Biochemist: Which surface does the binder cover?

Structural biologist: A patch of loops and short strands, mixing hydrophobic and charged side chains, on a short-chain collagen C4-like protein from Heteroscleromorpha. All structures and binding outcomes here are computed, not measured.

Biochemist: The target sequence is: MGGAVYVRWGGLFVQWPGTELVYSGRAGGSRYNHRGGGANHLCMPDDPEHLQYTSGVQGNSYMYGVEYRPHSQPLQTVNYHNVPCAVCHVTTRATLLMIPAKVNCPTNWTTEYTGYLMTERYGHHRSTYECVDKDPESVAGLNGSNDYQALLYHVEPICTGLSCPPYDSEKELTCVVCSH

The starting nanobody, numbered sequentially, is: QVQLQESGGGLVQAGGSLRLSCAASGRTISKVLVGWFRQAPGKEREFVAAIVGIRSYTKYVDSVKGRFTISRDNSKNTVYLEMNSLKPEDTAVYYCGAPKSERNFSIDPAAIDYWGQGTQVTVSS

The two are predicted to dock like this:
Amino acid sequence: MGGAVYVRWGGLFVQWPGTELVYSGRAGGSRYNHRGGGANHLCMPDDPEHLQYTSGVQGNSYMYGVEYRPHSQPLQTVNYHNVPCAVCHVTTRATLLMIPAKVNCPTNWTTEYTGYLMTERYGHHRSTYECVDKDPESVAGLNGSNDYQALLYHVEPICTGLSCPPYDSEKELTCVVCSH
Amino acid sequence: QVQLQESGGGLVQAGGSLRLSCAASGRTISKVLVGWFRQAPGKEREFVAAIVGIRSYTKYVDSVKGRFTISRDNSKNTVYLEMNSLKPEDTAVYYCGAPKSERNFSIDPAAIDYWGQGTQVTVSS
Repeated sequence: MGGAVYVRWGGLFVQWPGTELVYSGRAGGSRYNHRGGGANHLCMPDDPEHLQYTSGVQGNSYMYGVEYRPHSQPLQTVNYHNVPCAVCHVTTRATLLMIPAKVNCPTNWTTEYTGYLMTERYGHHRSTYECVDKDPESVAGLNGSNDYQALLYHVEPICTGLSCPPYDSEKELTCVVCSH
Repeated sequence: QVQLQESGGGLVQAGGSLRLSCAASGRTISKVLVGWFRQAPGKEREFVAAIVGIRSYTKYVDSVKGRFTISRDNSKNTVYLEMNSLKPEDTAVYYCGAPKSERNFSIDPAAIDYWGQGTQVTVSS
């Protein structure tokens, strides 16, 4: 029986024991201001493979890199950097759950990683929510300034619909990825 | 047979610099995690820095960020640790280590299968 597979957004290192790397890469997504393309993110492998192609840009859909865009702490040190990722295989556990607004998994669940809930800015076209590692890695060598790509901002709770307390509009939402 | 050989340790004054080398044989290290770990007397071996994957991703323990730089020269099958602004608390035996599997990107010392013999780094005040 195979285990479960998840993407570690912003992290490249696997939880040992019981988890192995399937592949590493960089996050990809749709540009923040494009209406087309997927709303989801993909972990684009470091070693792509190609089939038949036509040279040049064909006016199709586009895959962009993903940048961290925390405006403030936490994570400000990776602002404007590209997001790496790891596709991880949990060999000893079959169930995965990402829990928003938590940092600890339920009793008897294993923490795969803890992080911050991130997605596109409120004024941009939507993307999915991702759990971004609280100790993120970044890809140096890409200029963070003015590289308009897919973007990951912190998510802040709004107390109109969420009860505050227990939520707090001054605290960026967390997340945890758990396996069982 | 995989072997890892550290070199470059020594005695240095606080604020000084050293460059450690980890030469690997019996295996190409271009895809495998290679890490530096250190062990002070009476303490467990702890993670310092790692370099991993074909894109040379790096990770550092917080206490060495900005001071230490890990790098890899695939043509020499060697990993380096440039240690700058050394402090007395950096005194330890430094080991390089690597897991058996290319799929093991863990920095936990228990996940490491191959170790070098270690090289002593002593930082005097």

What comes of giving the binder tyrosine in place of both Arg55 and Lys59, and isoleucine in place of Asp108?

Structural biologist: Predicted binding is greatly reduced, and no reliable pose emerges. Arg55 and Lys59 in CDR2 form salt bridges with target Asp46 and Glu137, which tyrosine cannot replace. The start remains the reference.

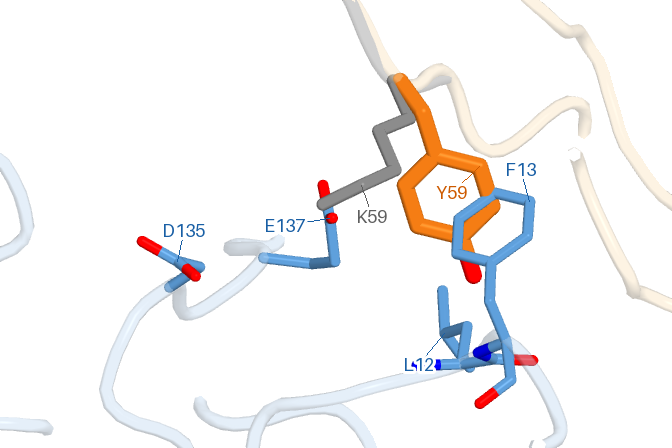
Tyrosine in place of Lys59, overlaid on the earlier pose near target Phe13 and Glu137, with old side chains gray, new ones orange and target residues blue. Here and below, any dashes link polar atoms that lie close in one sampled model; some don't hold up in repeat predictions, and the text doesn't count them.

Biochemist: And tyrosine in place of Leu33, tryptophan in place of Arg55 and arginine in place of Phe105?

Structural biologist: This is predicted to be helpful and becomes the reference. In CDR3, Arg105 keeps phenylalanine's packing on target Phe13 and Leu21 and its backbone pairing with Val14, adding hydrogen bonds to target Ser24 and the Leu12 backbone. Its long stem and polar tip seem to suit this mixed site. Trp55 trades the salt bridge to target Asp46 for a hydrogen bond and removes a positive charge beside target Arg26. CDR1's Tyr33, like leucine, lies against target Phe13. No mutation can be credited alone.

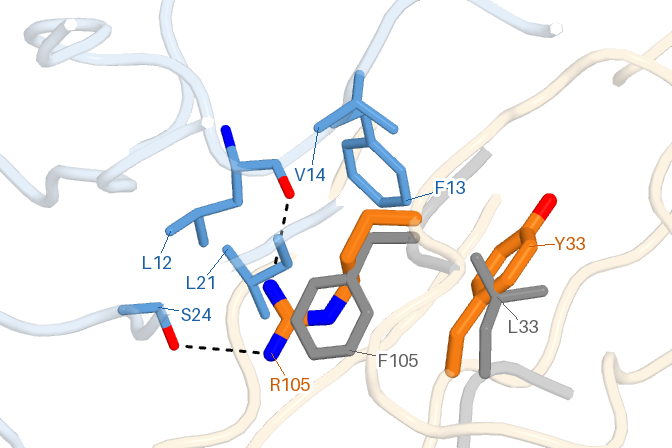
Arginine in place of Phe105 and tyrosine in place of Leu33, with target Leu12, Phe13, Val14, Leu21 and Ser24.

Biochemist: What about asparagine in place of Arg105, threonine in place of Ser106 and phenylalanine in place of Asp108?

Structural biologist: They are expected to hurt badly, leaving the pose uncertain. Asparagine probably lacks arginine's reach, and the other two mutations alter residues resting on target Trp16.

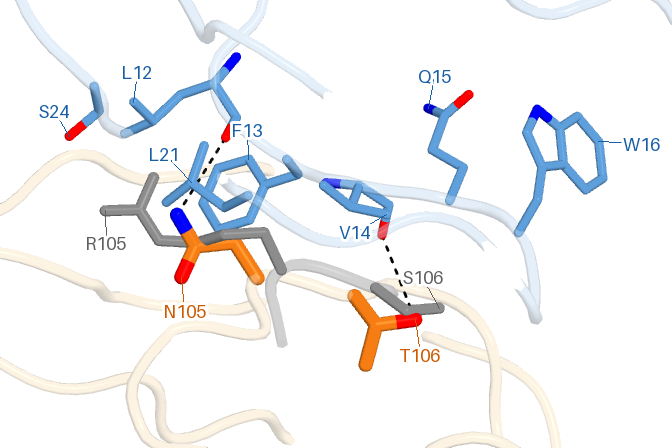
Asparagine in place of Arg105 and threonine in place of Ser106, near target Phe13, Trp16 and Ser24.

Biochemist: Phenylalanine in place of Val52, aspartate in place of Thr58 and leucine in place of Ile107?

Structural biologist: The candidate is computed to be unfavorable. Phe52 extends valine's contact with target Leu12 to Phe13, Leu107 still meets target Phe13, and Asp58 loses threonine's faint touch on target Glu137. These contacts don't clearly explain the decline.

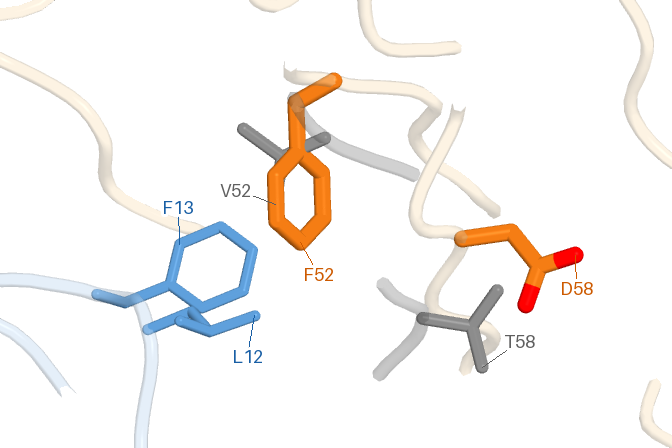
Phenylalanine in place of Val52 and aspartate in place of Thr58, with target Leu12 and Phe13.

Biochemist: Suppose we put leucine in place of Asn104, lysine in place of Arg105 and glutamate in place of Ile107?

Structural biologist: Predicted binding is sharply reduced, with no dependable pose. Lysine keeps the charge but lacks arginine's branched hydrogen-bonding tip, while glutamate puts charge where isoleucine covers target Phe13. Either could matter.

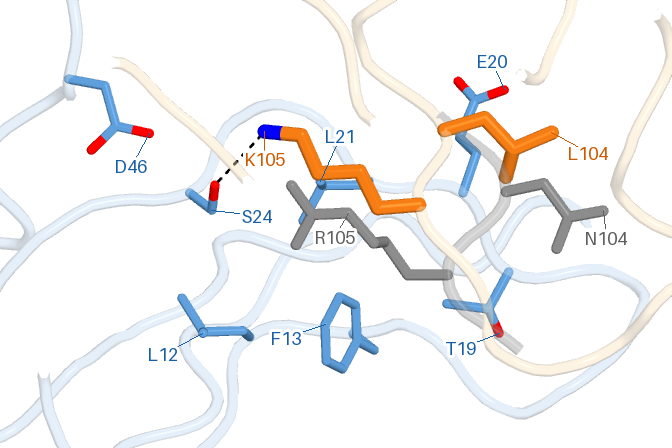
Lysine in place of Arg105 and leucine in place of Asn104, near target Phe13, Glu20 and Leu21.

Biochemist: Serine in place of Ile54, tyrosine in place of Arg105 and leucine in place of Ser106?

Structural biologist: That is predicted to be very harmful, and the binder's placement is unclear. Ile54 has no stable contact to lose, so suspicion falls on losing arginine's hydrogen bonds or crowding target Trp16 with leucine.

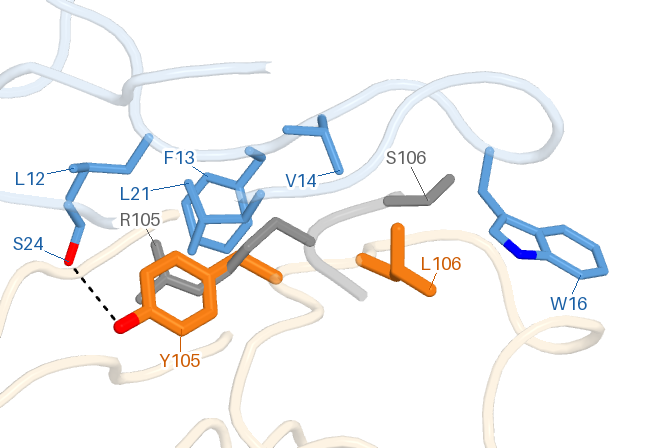
Tyrosine in place of Arg105 and leucine in place of Ser106, near target Phe13, Trp16 and Ser24.

Biochemist: How does arginine in place of Tyr33 fare, with tryptophan in place of Arg105 and asparagine in place of Ser106?

Structural biologist: It is computed to be strongly unfavorable, without a trustworthy pose. Both Tyr33 and Arg105 border target Phe13, where new charge or a bulky double ring may fit poorly.

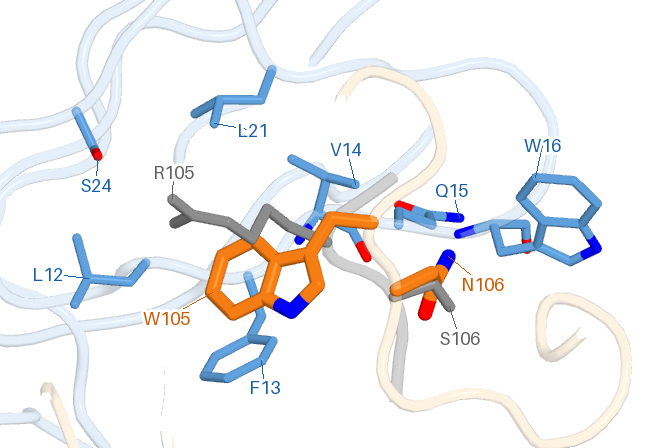
Tryptophan in place of Arg105 and asparagine in place of Ser106, overlaid on the earlier pose near target Phe13 and Trp16.

Biochemist: And lysine in place of Ile54, alanine in place of Pro99 and methionine in place of Ile112?

Structural biologist: Predicted binding is improved, making this the reference. Lys54 brushes target Asp46, perhaps adding some attraction. Positions 99 and 112 make no lasting target contact before or after, and Ser106 loosens from target Trp16. The contacts explain little of the gain.

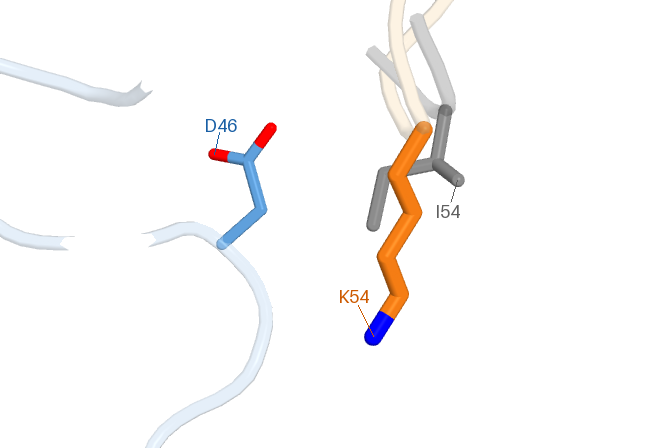
Lysine in place of Ile54, with target Asp46.

Biochemist: Histidine in place of Tyr33, phenylalanine in place of Tyr57 and serine in place of Asp108?

Structural biologist: These are expected to hurt considerably. The smaller His33 and Ser108 only graze target Phe13 and Trp16, respectively, and Phe57 keeps target Leu12 and Val139 but loses Pro84. Thinner packing may be responsible, although Ser106 and Ala110 gain contact with target Trp16.

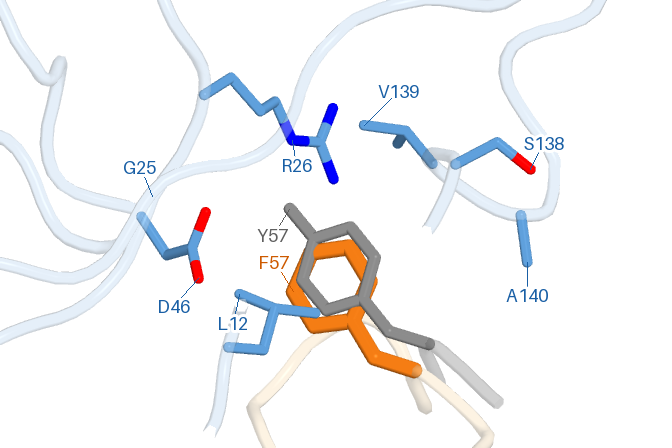
Phenylalanine in place of Tyr57, near target Leu12, Asp46 and Val139.

Biochemist: What of tyrosine in place of Lys54, arginine in place of Trp55 and asparagine in place of Tyr57?

Structural biologist: The set is predicted to be highly harmful, with no settled pose. Arg55 is tolerated in the starting design, so losing Tyr57's ring against target Leu12, Pro84 and Val139 is a plausible culprit.

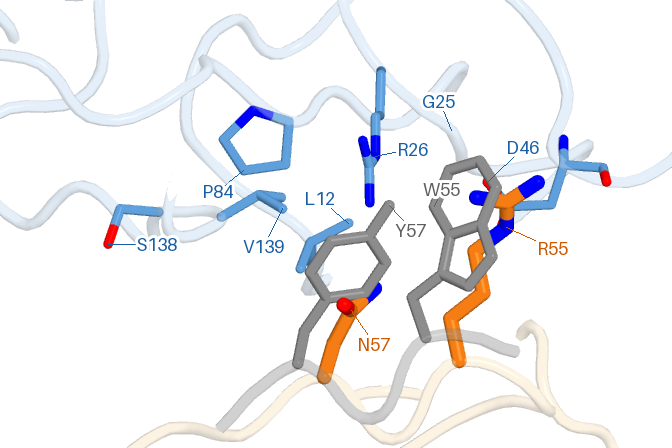
Asparagine in place of Tyr57 and arginine in place of Trp55, overlaid on the earlier pose near target Leu12, Arg26 and Asp46.

Biochemist: Arginine in place of Trp55, isoleucine in place of Arg103 and leucine in place of Arg105?

Structural biologist: Predicted binding is much reduced, and the pose is unresolved. Aliphatic side chains can supply neither Arg103's salt bridge to target Glu20 nor Arg105's polar tip.

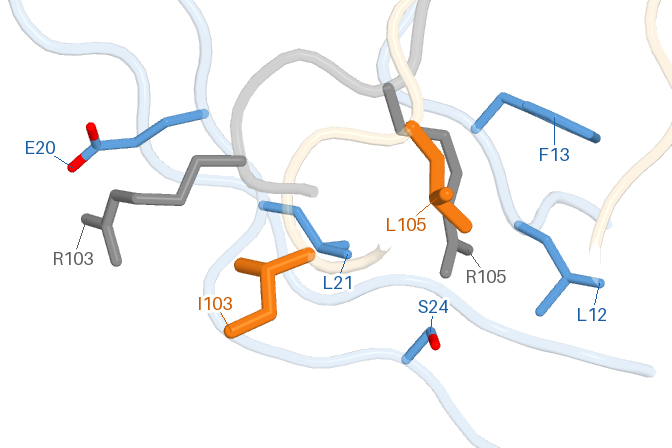
Leucine in place of Arg105 and isoleucine in place of Arg103, near target Glu20, Leu21 and Ser24.

Biochemist: Phenylalanine in place of Tyr33, aspartate in place of Trp55 and valine in place of Arg105?

Structural biologist: This candidate is computed to be markedly unfavorable. Phe33 still meets target Phe13, but Asp55 probably repels target Asp46. Val105 keeps the backbone pairing with target Val14 while losing Phe13 and the hydrogen bonds to Leu12 and Ser24. Asn104 and Asp108 also leave target Trp16.

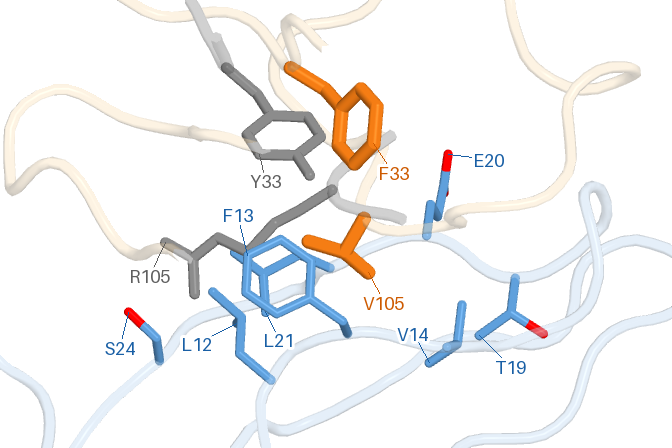
Valine in place of Arg105 and phenylalanine in place of Tyr33, near target Phe13, Val14 and Leu21.

Biochemist: How about tyrosine in place of Arg103, serine in place of Asn104 and glycine in place of Ile107?

Structural biologist: They are expected to hurt greatly, and no convincing pose results. CDR3 gives up its charge partner for target Glu20, a smaller side chain faces target Trp16, and glycine offers none to target Phe13.

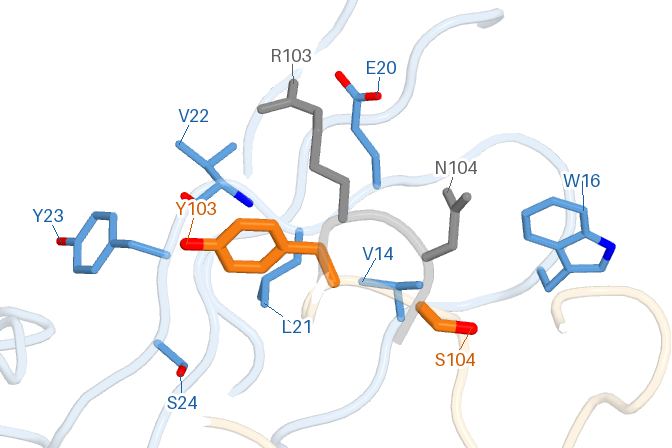
Tyrosine in place of Arg103 and serine in place of Asn104, overlaid on the earlier pose near target Trp16 and Glu20.

Biochemist: Isoleucine in place of Ala50, threonine in place of Trp55 and asparagine in place of Ile107?

Structural biologist: Predicted binding is steeply reduced, leaving placement in doubt. Ala50 and Ile107 both touch target Phe13, where added bulk or polarity may be unwelcome. Threonine also offers target Asp46 less surface than tryptophan.

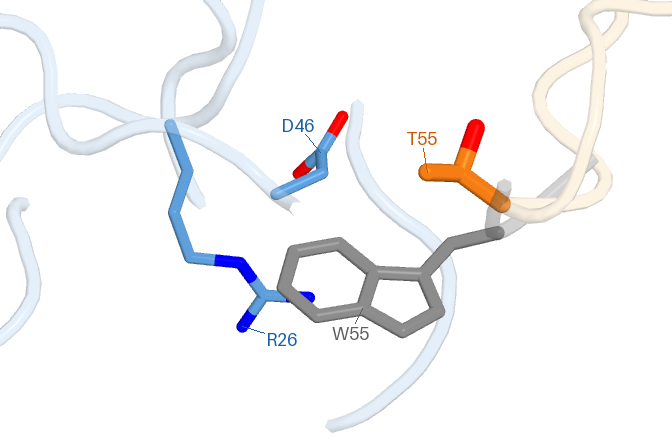
Threonine in place of Trp55, with target Arg26 and Asp46.

Biochemist: Leucine in place of Tyr57, tyrosine in place of Arg105 and threonine in place of Ser106?

Structural biologist: This is predicted to be very harmful, again without a firm pose. Ser106 only skims the target, so losing the ring against target Leu12 or arginine's hydrogen bonds seems the likelier cause.

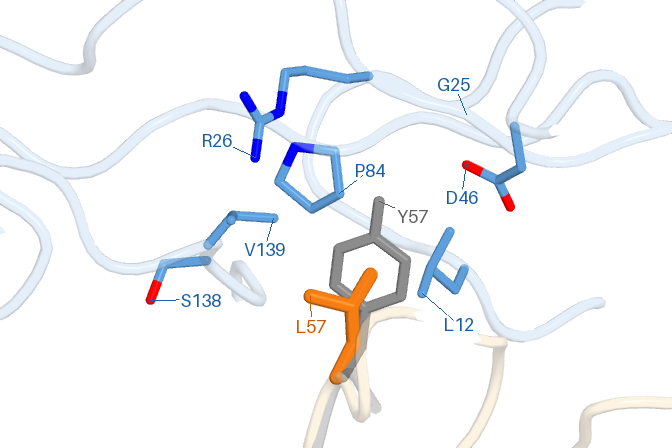
Leucine in place of Tyr57, near target Leu12, Pro84 and Val139.

Biochemist: And arginine in place of Tyr57, with phenylalanine in place of both Glu102 and Asn104?

Structural biologist: The combination is computed to be deeply unfavorable, with no credible pose. Arginine brings charge to tyrosine's hydrophobic contacts, and Phe104 may crowd target Trp16. Glu102 has only a glancing contact with target Leu21 to lose.

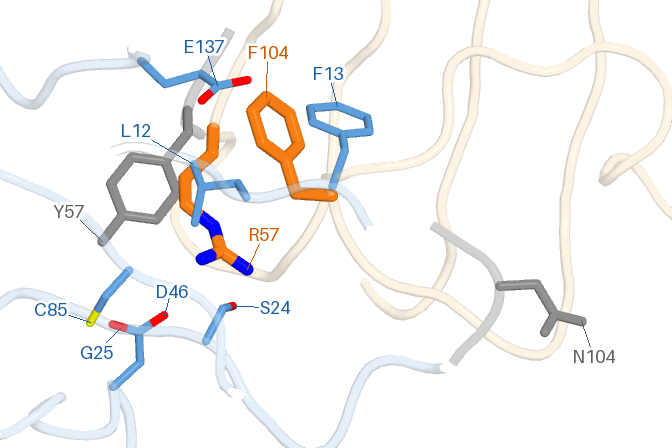
Arginine in place of Tyr57 and phenylalanine in place of Asn104, overlaid on the earlier pose near target Leu12 and Phe13.

Biochemist: Which design is best overall?

Structural biologist: The reference carrying Tyr33, Lys54, Trp55, Ala99, Arg105 and Met112. Its predicted binding is greatly improved over the start, with moderate confidence in the interface.

Its sequence is: QVQLQESGGGLVQAGGSLRLSCAASGRTISKVYVGWFRQAPGKEREFVAAIVGKWSYTKYVDSVKGRFTISRDNSKNTVYLEMNSLKPEDTAVYYCGAAKSERNRSIDPAAMDYWGQGTQVTVSS

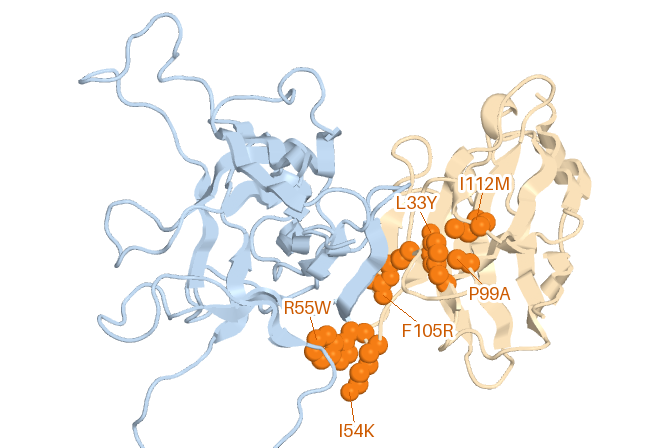
The final complex, target pale blue and binder pale orange, with side chains that differ from the start as orange spheres.

Biochemist: So what does this target want?

Structural biologist: The predictions favor surrounding target Phe13 with the binder's aromatic Tyr33, small Ala50 and aliphatic Val52 and Ile107, while Tyr57 covers target Leu12, Pro84 and Val139. They favor positive side chains at binder positions 59 and 103, facing target Glu137 and Glu20, and tryptophan at 55 against target Asp46. Binder Arg105 combines packing with hydrogen bonds, and Asn104, Asp108 and Ala111 rest on target Trp16.

Since mutations come in groups, individual preferences remain inferences. The predictions argue against negative charge at binder position 55, polar residues or glycine at 107, and replacing Tyr57, Arg103 or Arg105.